Interviewer: The target is an SMP-30/Gluconolactonase/LRE-like region domain-containing protein from Mesangiospermae: MHNPRESSFADDVASDDDGNAYVTDILGNRIWKVSPDGEPLSVIKNATFRQRPGTMDNLIGLNGIVYHPNGYLLVVHTSGGDLFKVDPKTGAVSVVRVRGTLKSGDGLELISPTKLAVAGMPSRLVESSDDWETASVTGRYVGPVHRIGSSATVKDGDVYVNHIVGFGLGKKKTHVLAKAVFAPL

The starting design is a 91-residue minibinder: MFTKIKFALLEVEKVEGNEVTFRANGKRKTVKFKNGLKVEVKPITLRNLRTGKIVTGKAVTITFPKLGFSFIIISLPPFDDPRDVFEYETD

Backbone model:
Amino acid sequence: MHNPRESSFADDVASDDDGNAYVTDILGNRIWKVSPDGEPLSVIKNATFRQRPGTMDNLIGLNGIVYHPNGYLLVVHTSGGDLFKVDPKTGAVSVVRVRGTLKSGDGLELISPTKLAVAGMPSRLVESSDDWETASVTGRYVGPVHRIGSSATVKDGDVYVNHIVGFGLGKKKTHVLAKAVFAPL
Amino acid sequence: MFTKIKFALLEVEKVEGNEVTFRANGKRKTVKFKNGLKVEVKPITLRNLRTGKIVTGKAVTITFPKLGFSFIIISLPPFDDPRDVFEYETD
Repeated sequence: MHNPRESSFADDVASDDDGNAYVTDILGNRIWKVSPDGEPLSVIKNATFRQRPGTMDNLIGLNGIVYHPNGYLLVVHTSGGDLFKVDPKTGAVSVVRVRGTLKSGDGLELISPTKLAVAGMPSRLVESSDDWETASVTGRYVGPVHRIGSSATVKDGDVYVNHIVGFGLGKKKTHVLAKAVFAPL
Repeated sequence: MFTKIKFALLEVEKVEGNEVTFRANGKRKTVKFKNGLKVEVKPITLRNLRTGKIVTGKAVTITFPKLGFSFIIISLPPFDDPRDVFEYETD
């Protein structure tokens, strides 16, 4: 057994139009592709996912993931704050040039093909006009105190964020849902 | 073993056996969970912290046993006021 410590920690999921699931692994910096019936199909690994050498910038790797209607994945690296565009057919990875930072970025949700909500601390609104070759952070939302934005959903153009207590010691976890009110940047 | 999961807040439209239809951002998707995927649907209670009112929704837990990963899809509660804040619990 060579390297039993190559551990994984599946953390987020997106699906394509064929029902395949794409599951991120924050420890292994990889994306698993899984068939609609639960069979692992392939793994996307790419050195591009590790943009930053520092230990603190790699504590939590690939996290939030969405399937864009133009046929690619958008994936955030939580500790590094990088956003990646991934071709799920080829495994090709490019870095989206983002004005602003996405550090702490957790769950992702597309508001539209050109607007992305990024849950985090703070949660952010991100926009692209060039098919996600570049993007800008255009809004920030710091949710309820003592909570961290972990996931986002969209209804009628509005963003709703799930907020969790960080590493609480209680046996039950209490979460808070609130509408995000983004302050423009 | 303890599996940490992230929340995805989607509208759960239909559950038929191991198939779940959900809707997000106006799009509908049906996912078939065959061959050992586990799907559990439970009611979930949310408390509106602004008004004190209780709302019942659905929580769908989907488990990928081969990956050791689960996630929970929770129906979005009604936000009748932009200041509404909902509290809920998970184990």

Where does it sit?

Designer: Mostly on the target's strands. Binder F64, L67, F69 and F71 cover a hydrophobic patch that includes target V13, V23, W32 and V34. Binder F7 lies against target S151 and N162, while binder F86 and Y88 pair backbones with target L177 and H175. All structures and binding outcomes here are computed, not measured.

Interviewer: The binder's terminal D91 only grazes target K171, K172 and K173. Does D91Y compromise recognition of the target?

Designer: No, predicted recognition is about the same. The tyrosine rests against target K172, as does binder E89, but this packing at the chain's end seems to add little. The start remains the running best.

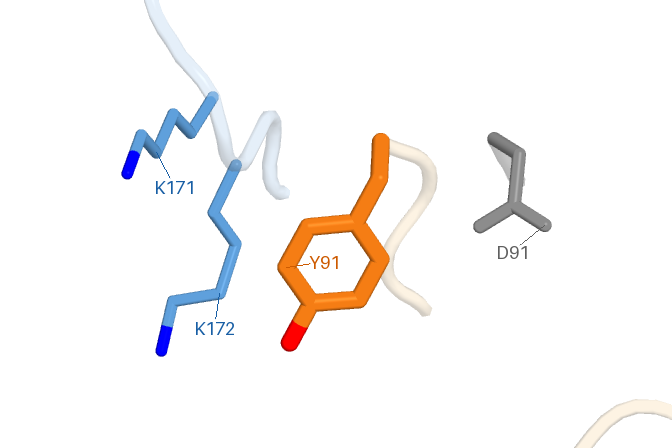
D91Y beside target K171 and K172, with the old side chain gray, the new one orange and target residues blue. Here and below, any dashes link polar atoms that lie close in one sampled model; a bond that most other predictions lack is treated as absent in the text.

Interviewer: Binder K32, in strand 4, brushes target P36. Describe the change in predicted affinity resulting from K32N.

Designer: Predicted affinity rises, and this design becomes the running best. The asparagine has no lasting contact with the target, and binder F64 loses its packing against target A21, so the contacts don't explain the gain.

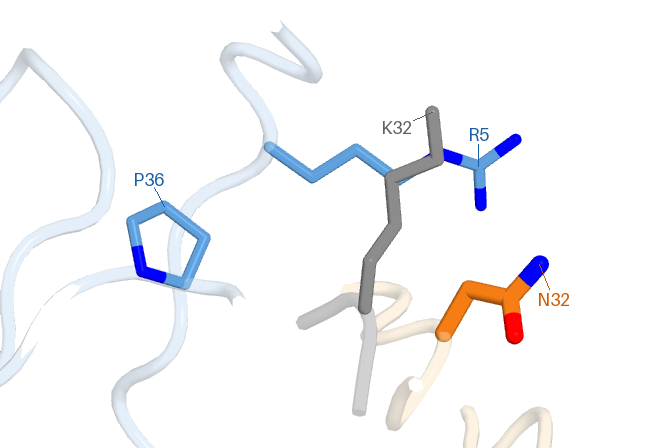
K32N with target R5 and P36.

Interviewer: In a binder loop, N25 hydrogen-bonds to the backbone of target L110 and I111, and meets V154 through packing and a backbone hydrogen bond. Could N25D weaken the interaction?

Designer: Yes, it is predicted to weaken it greatly. The aspartate forms a salt bridge with target K155 but sits near the negative D156. The pose shifts, and binder L76 and P77 lose their packing. Aspartate lacks asparagine's hydrogen-bond donor, which, along with charge repulsion, may explain the loss.

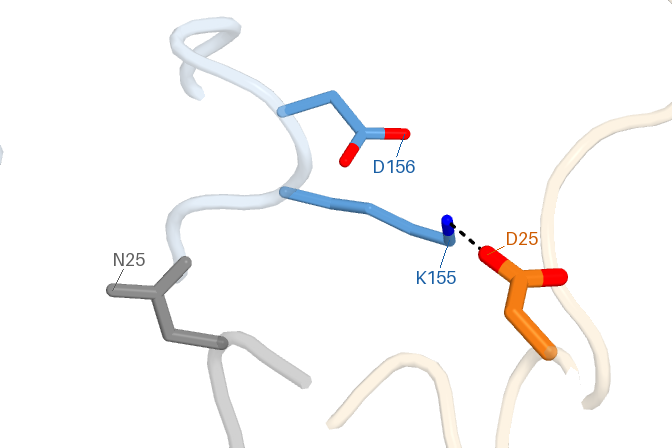
N25D near target K155 and D156, with the old binder laid onto the new pose.

Interviewer: Binder Y88, in strand 8, hydrogen-bonds to target N162 and lies against N162, H175 and L177. Does Y88Q compromise recognition?

Designer: Yes, predicted recognition suffers badly. Glutamine keeps the backbone pairing and packing with target H175, even adding a hydrogen bond, but loses N162 and L177. The binder shifts, and its L76 and P77 again lose their contacts. A flexible polar chain probably cannot replace the ring's broad surface.

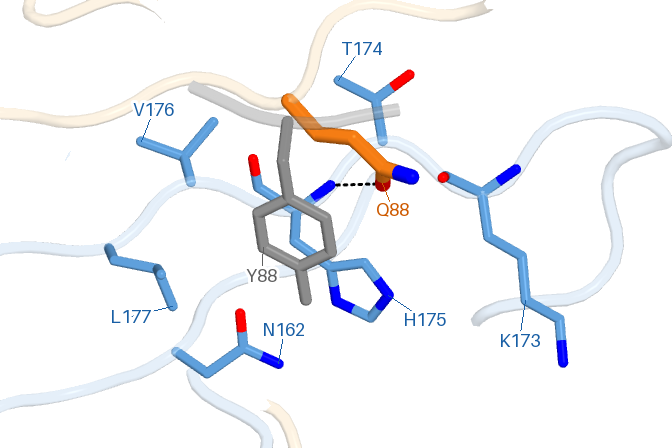
Y88Q with target N162 and K173 through L177.

Interviewer: Binder V31, in strand 4, has only marginal contact with target E6. How does predicted affinity change with V31Q?

Designer: It falls. Glutamine finds no stable partner on the target, although binder F64 and F71 gain contact with target V23. Valine's branched side chain favors strands, so the cost may lie in the binder's own fold.

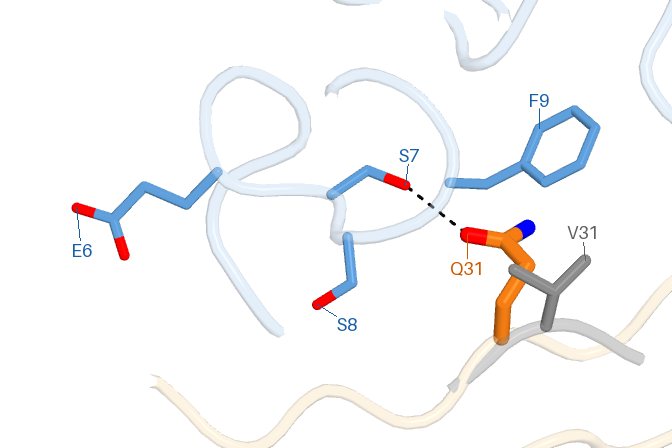
V31Q with target E6, S7, S8 and F9.

Interviewer: Binder L10, in strand 2, skims target A10 and T153. Could L10V weaken the interaction?

Designer: Yes, a weaker interaction is expected. Valine makes no consistent target contact, while binder F64 regains target A21. The shorter side chain may support this part of the binder less well, though the contacts offer little evidence.

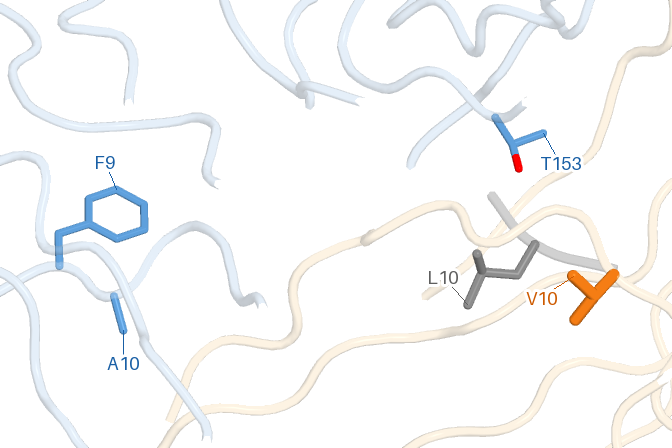
L10V with target F9, A10 and T153.

Interviewer: Binder F86, in strand 8, pairs its backbone with target L177. Does F86I compromise recognition?

Designer: Yes, severely, in the prediction. The backbone hydrogen bond survives, yet the pose moves, with binder L76 leaving target K155 and Y160, and binder P77 leaving target L177. The phenyl ring may brace that binder loop in a way isoleucine cannot.

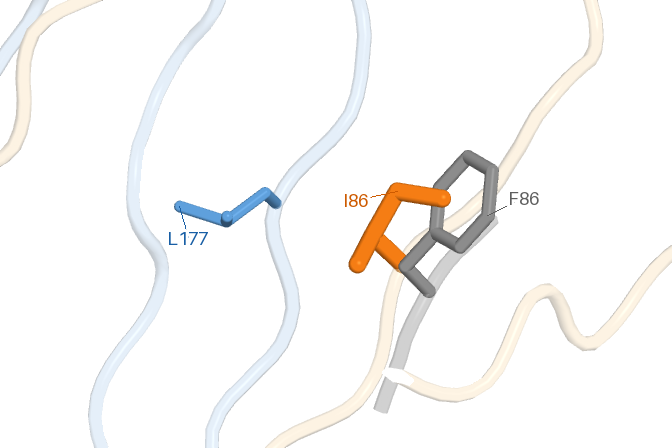
F86I beside target L177.

Interviewer: Next along that strand, binder E87 rests on target T174. Describe the change in predicted affinity from E87Q.

Designer: Predicted affinity holds steady. Glutamine rests on T174 too, suggesting that this contact doesn't need a charge. The running best still carries K32N alone.

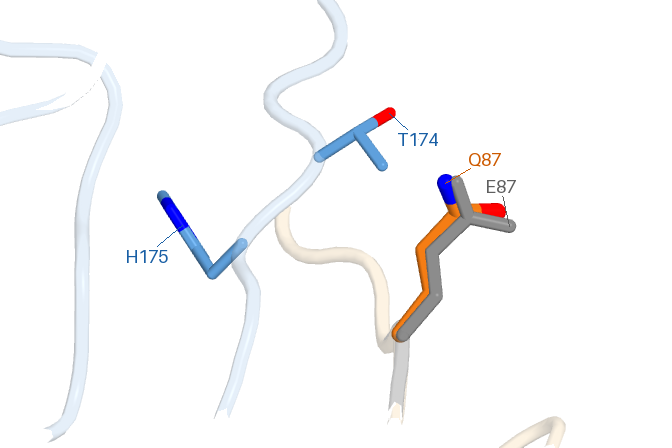
E87Q with target T174 and H175.

Interviewer: Binder K29, in strand 4, lies against target E6. Could K29R weaken the interaction?

Designer: Unlikely; it is predicted to strengthen it, and K29R joins K32N in the running best. Arginine hydrogen-bonds to target S15. Elsewhere, binder F2 gains packing against target F9, and binder F79 against target K179. Arginine keeps the positive charge, and its longer reach and extra donors probably help it find the serine.

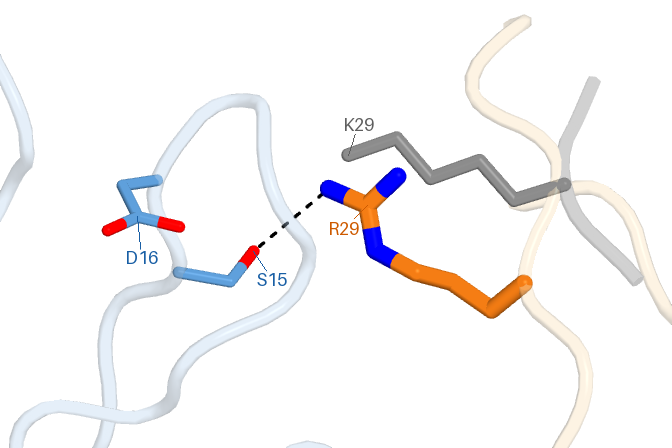
K29R near target S15 and D16, with the old binder laid onto the new pose.

Interviewer: Binder V85, in the loop before strand 8, lightly contacts target V176, L177 and A178. Does V85E compromise recognition?

Designer: Yes, modelled recognition is far poorer. Glutamate packs against target A178, but the pose shifts. Despite some new contacts, binder K4 loses target D12 and S150, and binder I5 loses its hydrogen bond to target S151. A charge beside this nonpolar stretch may force a placement that loosens the binder's first strand.

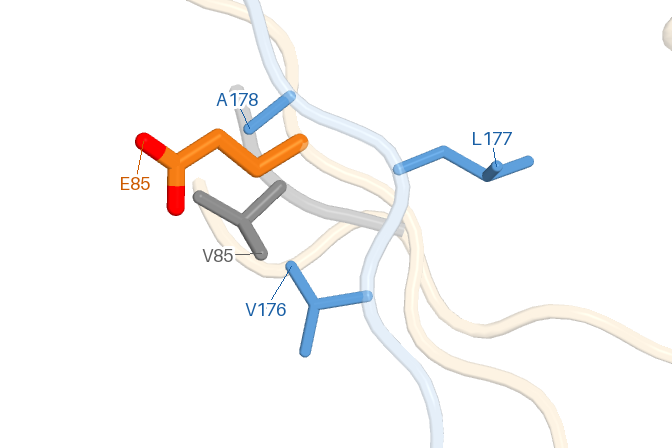
V85E with target V176, L177 and A178.

Interviewer: Binder L9, in the loop after that first strand, leans on target K155. What happens to predicted affinity with L9I?

Designer: It falls sharply. Isoleucine still touches K155, but binder R29, F69 and L76 lose their contacts with target S15, D12 and K155, respectively, and gains elsewhere don't compensate. The two side chains are the same size, so branching closer to the backbone may be what disturbs the fit.

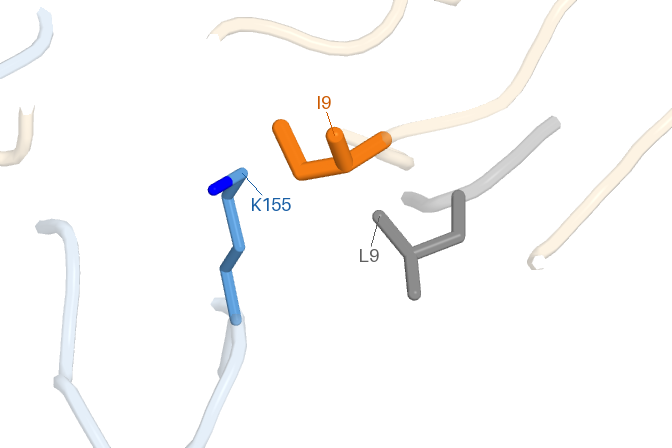
L9I beside target K155.

Interviewer: Binder D84, in a loop, just reaches target L177, A178 and K179. Could D84L weaken the interaction?

Designer: Yes, the predicted weakening is large. Leucine is just as loosely engaged with those residues, while binder K4, I5 and F7 lose hydrogen bonds to target S150, S151 and T153, though other contacts form. Aspartate often stabilizes turns, so a change in loop shape is plausible, but the local contacts give no explanation.

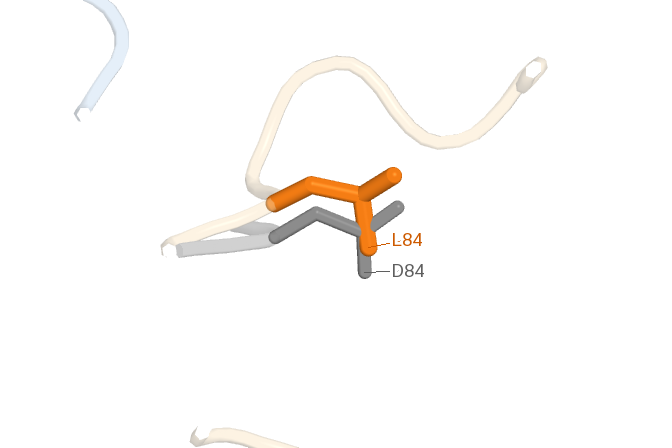
D84L, with no target residue close enough to be drawn.

Interviewer: In the running best, binder Y88 packs against target N162 and H175 and hydrogen-bonds to N162. Does Y88F compromise recognition?

Designer: No, predicted recognition is essentially unaffected, and tyrosine stays. Phenylalanine gives up the hydrogen bond to N162 but preserves the packing and the backbone pairing with H175. Taken with Y88Q, this suggests that the ring matters much more than the hydroxyl.

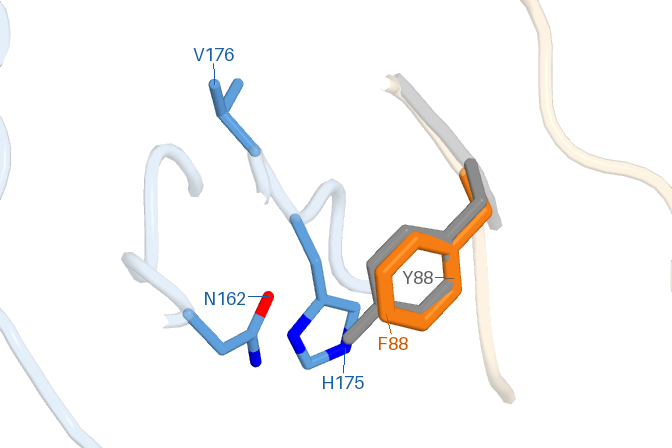
Y88F with target N162, H175 and V176.

Interviewer: Binder R29 hydrogen-bonds to target S15. Describe the change in predicted affinity resulting from R29P.

Designer: Predicted affinity drops steeply. Proline keeps no hold on the target, binder K4 moves its salt bridge from target D12 to D11, and binder F69 loses D11. Unlike lysine or arginine, proline has neither a charge nor a backbone NH, and it probably distorts strand 4.

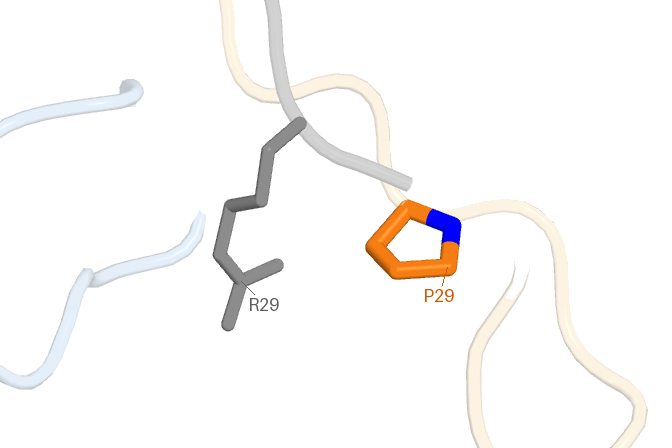
R29P, with the old binder laid onto the new pose and no target residue near enough to draw.

Interviewer: Binder K66, in a loop, forms a salt bridge with target E39 and rests on P40. Could K66V weaken the interaction?

Designer: Unlikely; it is expected to stay similar, so the running best keeps lysine. Valine loses the salt bridge and scarcely reaches P40, while binder L76 gains contact with target L177. The salt bridge may contribute little, or the new packing may offset its loss.

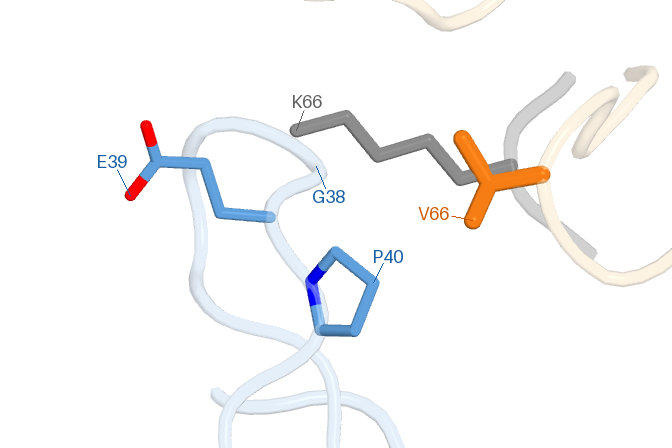
K66V with target G38, E39 and P40.

Interviewer: Which design is best overall?

Designer: K29R+K32N, which is predicted to bind far better than the start, with a confidently modelled interface. Its sequence is: MFTKIKFALLEVEKVEGNEVTFRANGKRRTVNFKNGLKVEVKPITLRNLRTGKIVTGKAVTITFPKLGFSFIIISLPPFDDPRDVFEYETD

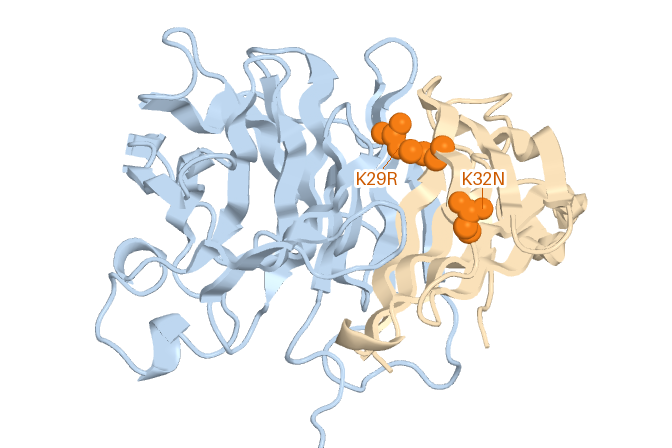
The final complex, with the target pale blue, the binder pale orange and the side chains changed by K29R+K32N as orange spheres.

Interviewer: What does this target want from a binder?

Designer: The predictions favor backbone hydrogen bonds backed by hydrophobic packing. Binder I5 and F7 bond to target S151 and T153, and binder F86 and Y88 to target L177 and H175. Binder F64, L67 and F69 cover the patch around target V23, W32 and V34, while binder L76, P77 and F79 cover the one around target Y160 and L177. Binder K4 adds salt bridges to target D12 and D106.

On the binder, they favor arginine at 29, reaching target S15, asparagine at 32, an aromatic ring at 88, phenylalanine at 86 and leucine at 9 and 10. The charges at 66, 87 and 91 each appear dispensable. They disfavor acidic residues at 25 and 85, proline at 29, glutamine at 31 and 88, and leucine at 84. Even conservative swaps to beta-branched side chains at 9, 10 and 86 are predicted to cost affinity, so a side chain with little direct target contact should not be assumed free to change.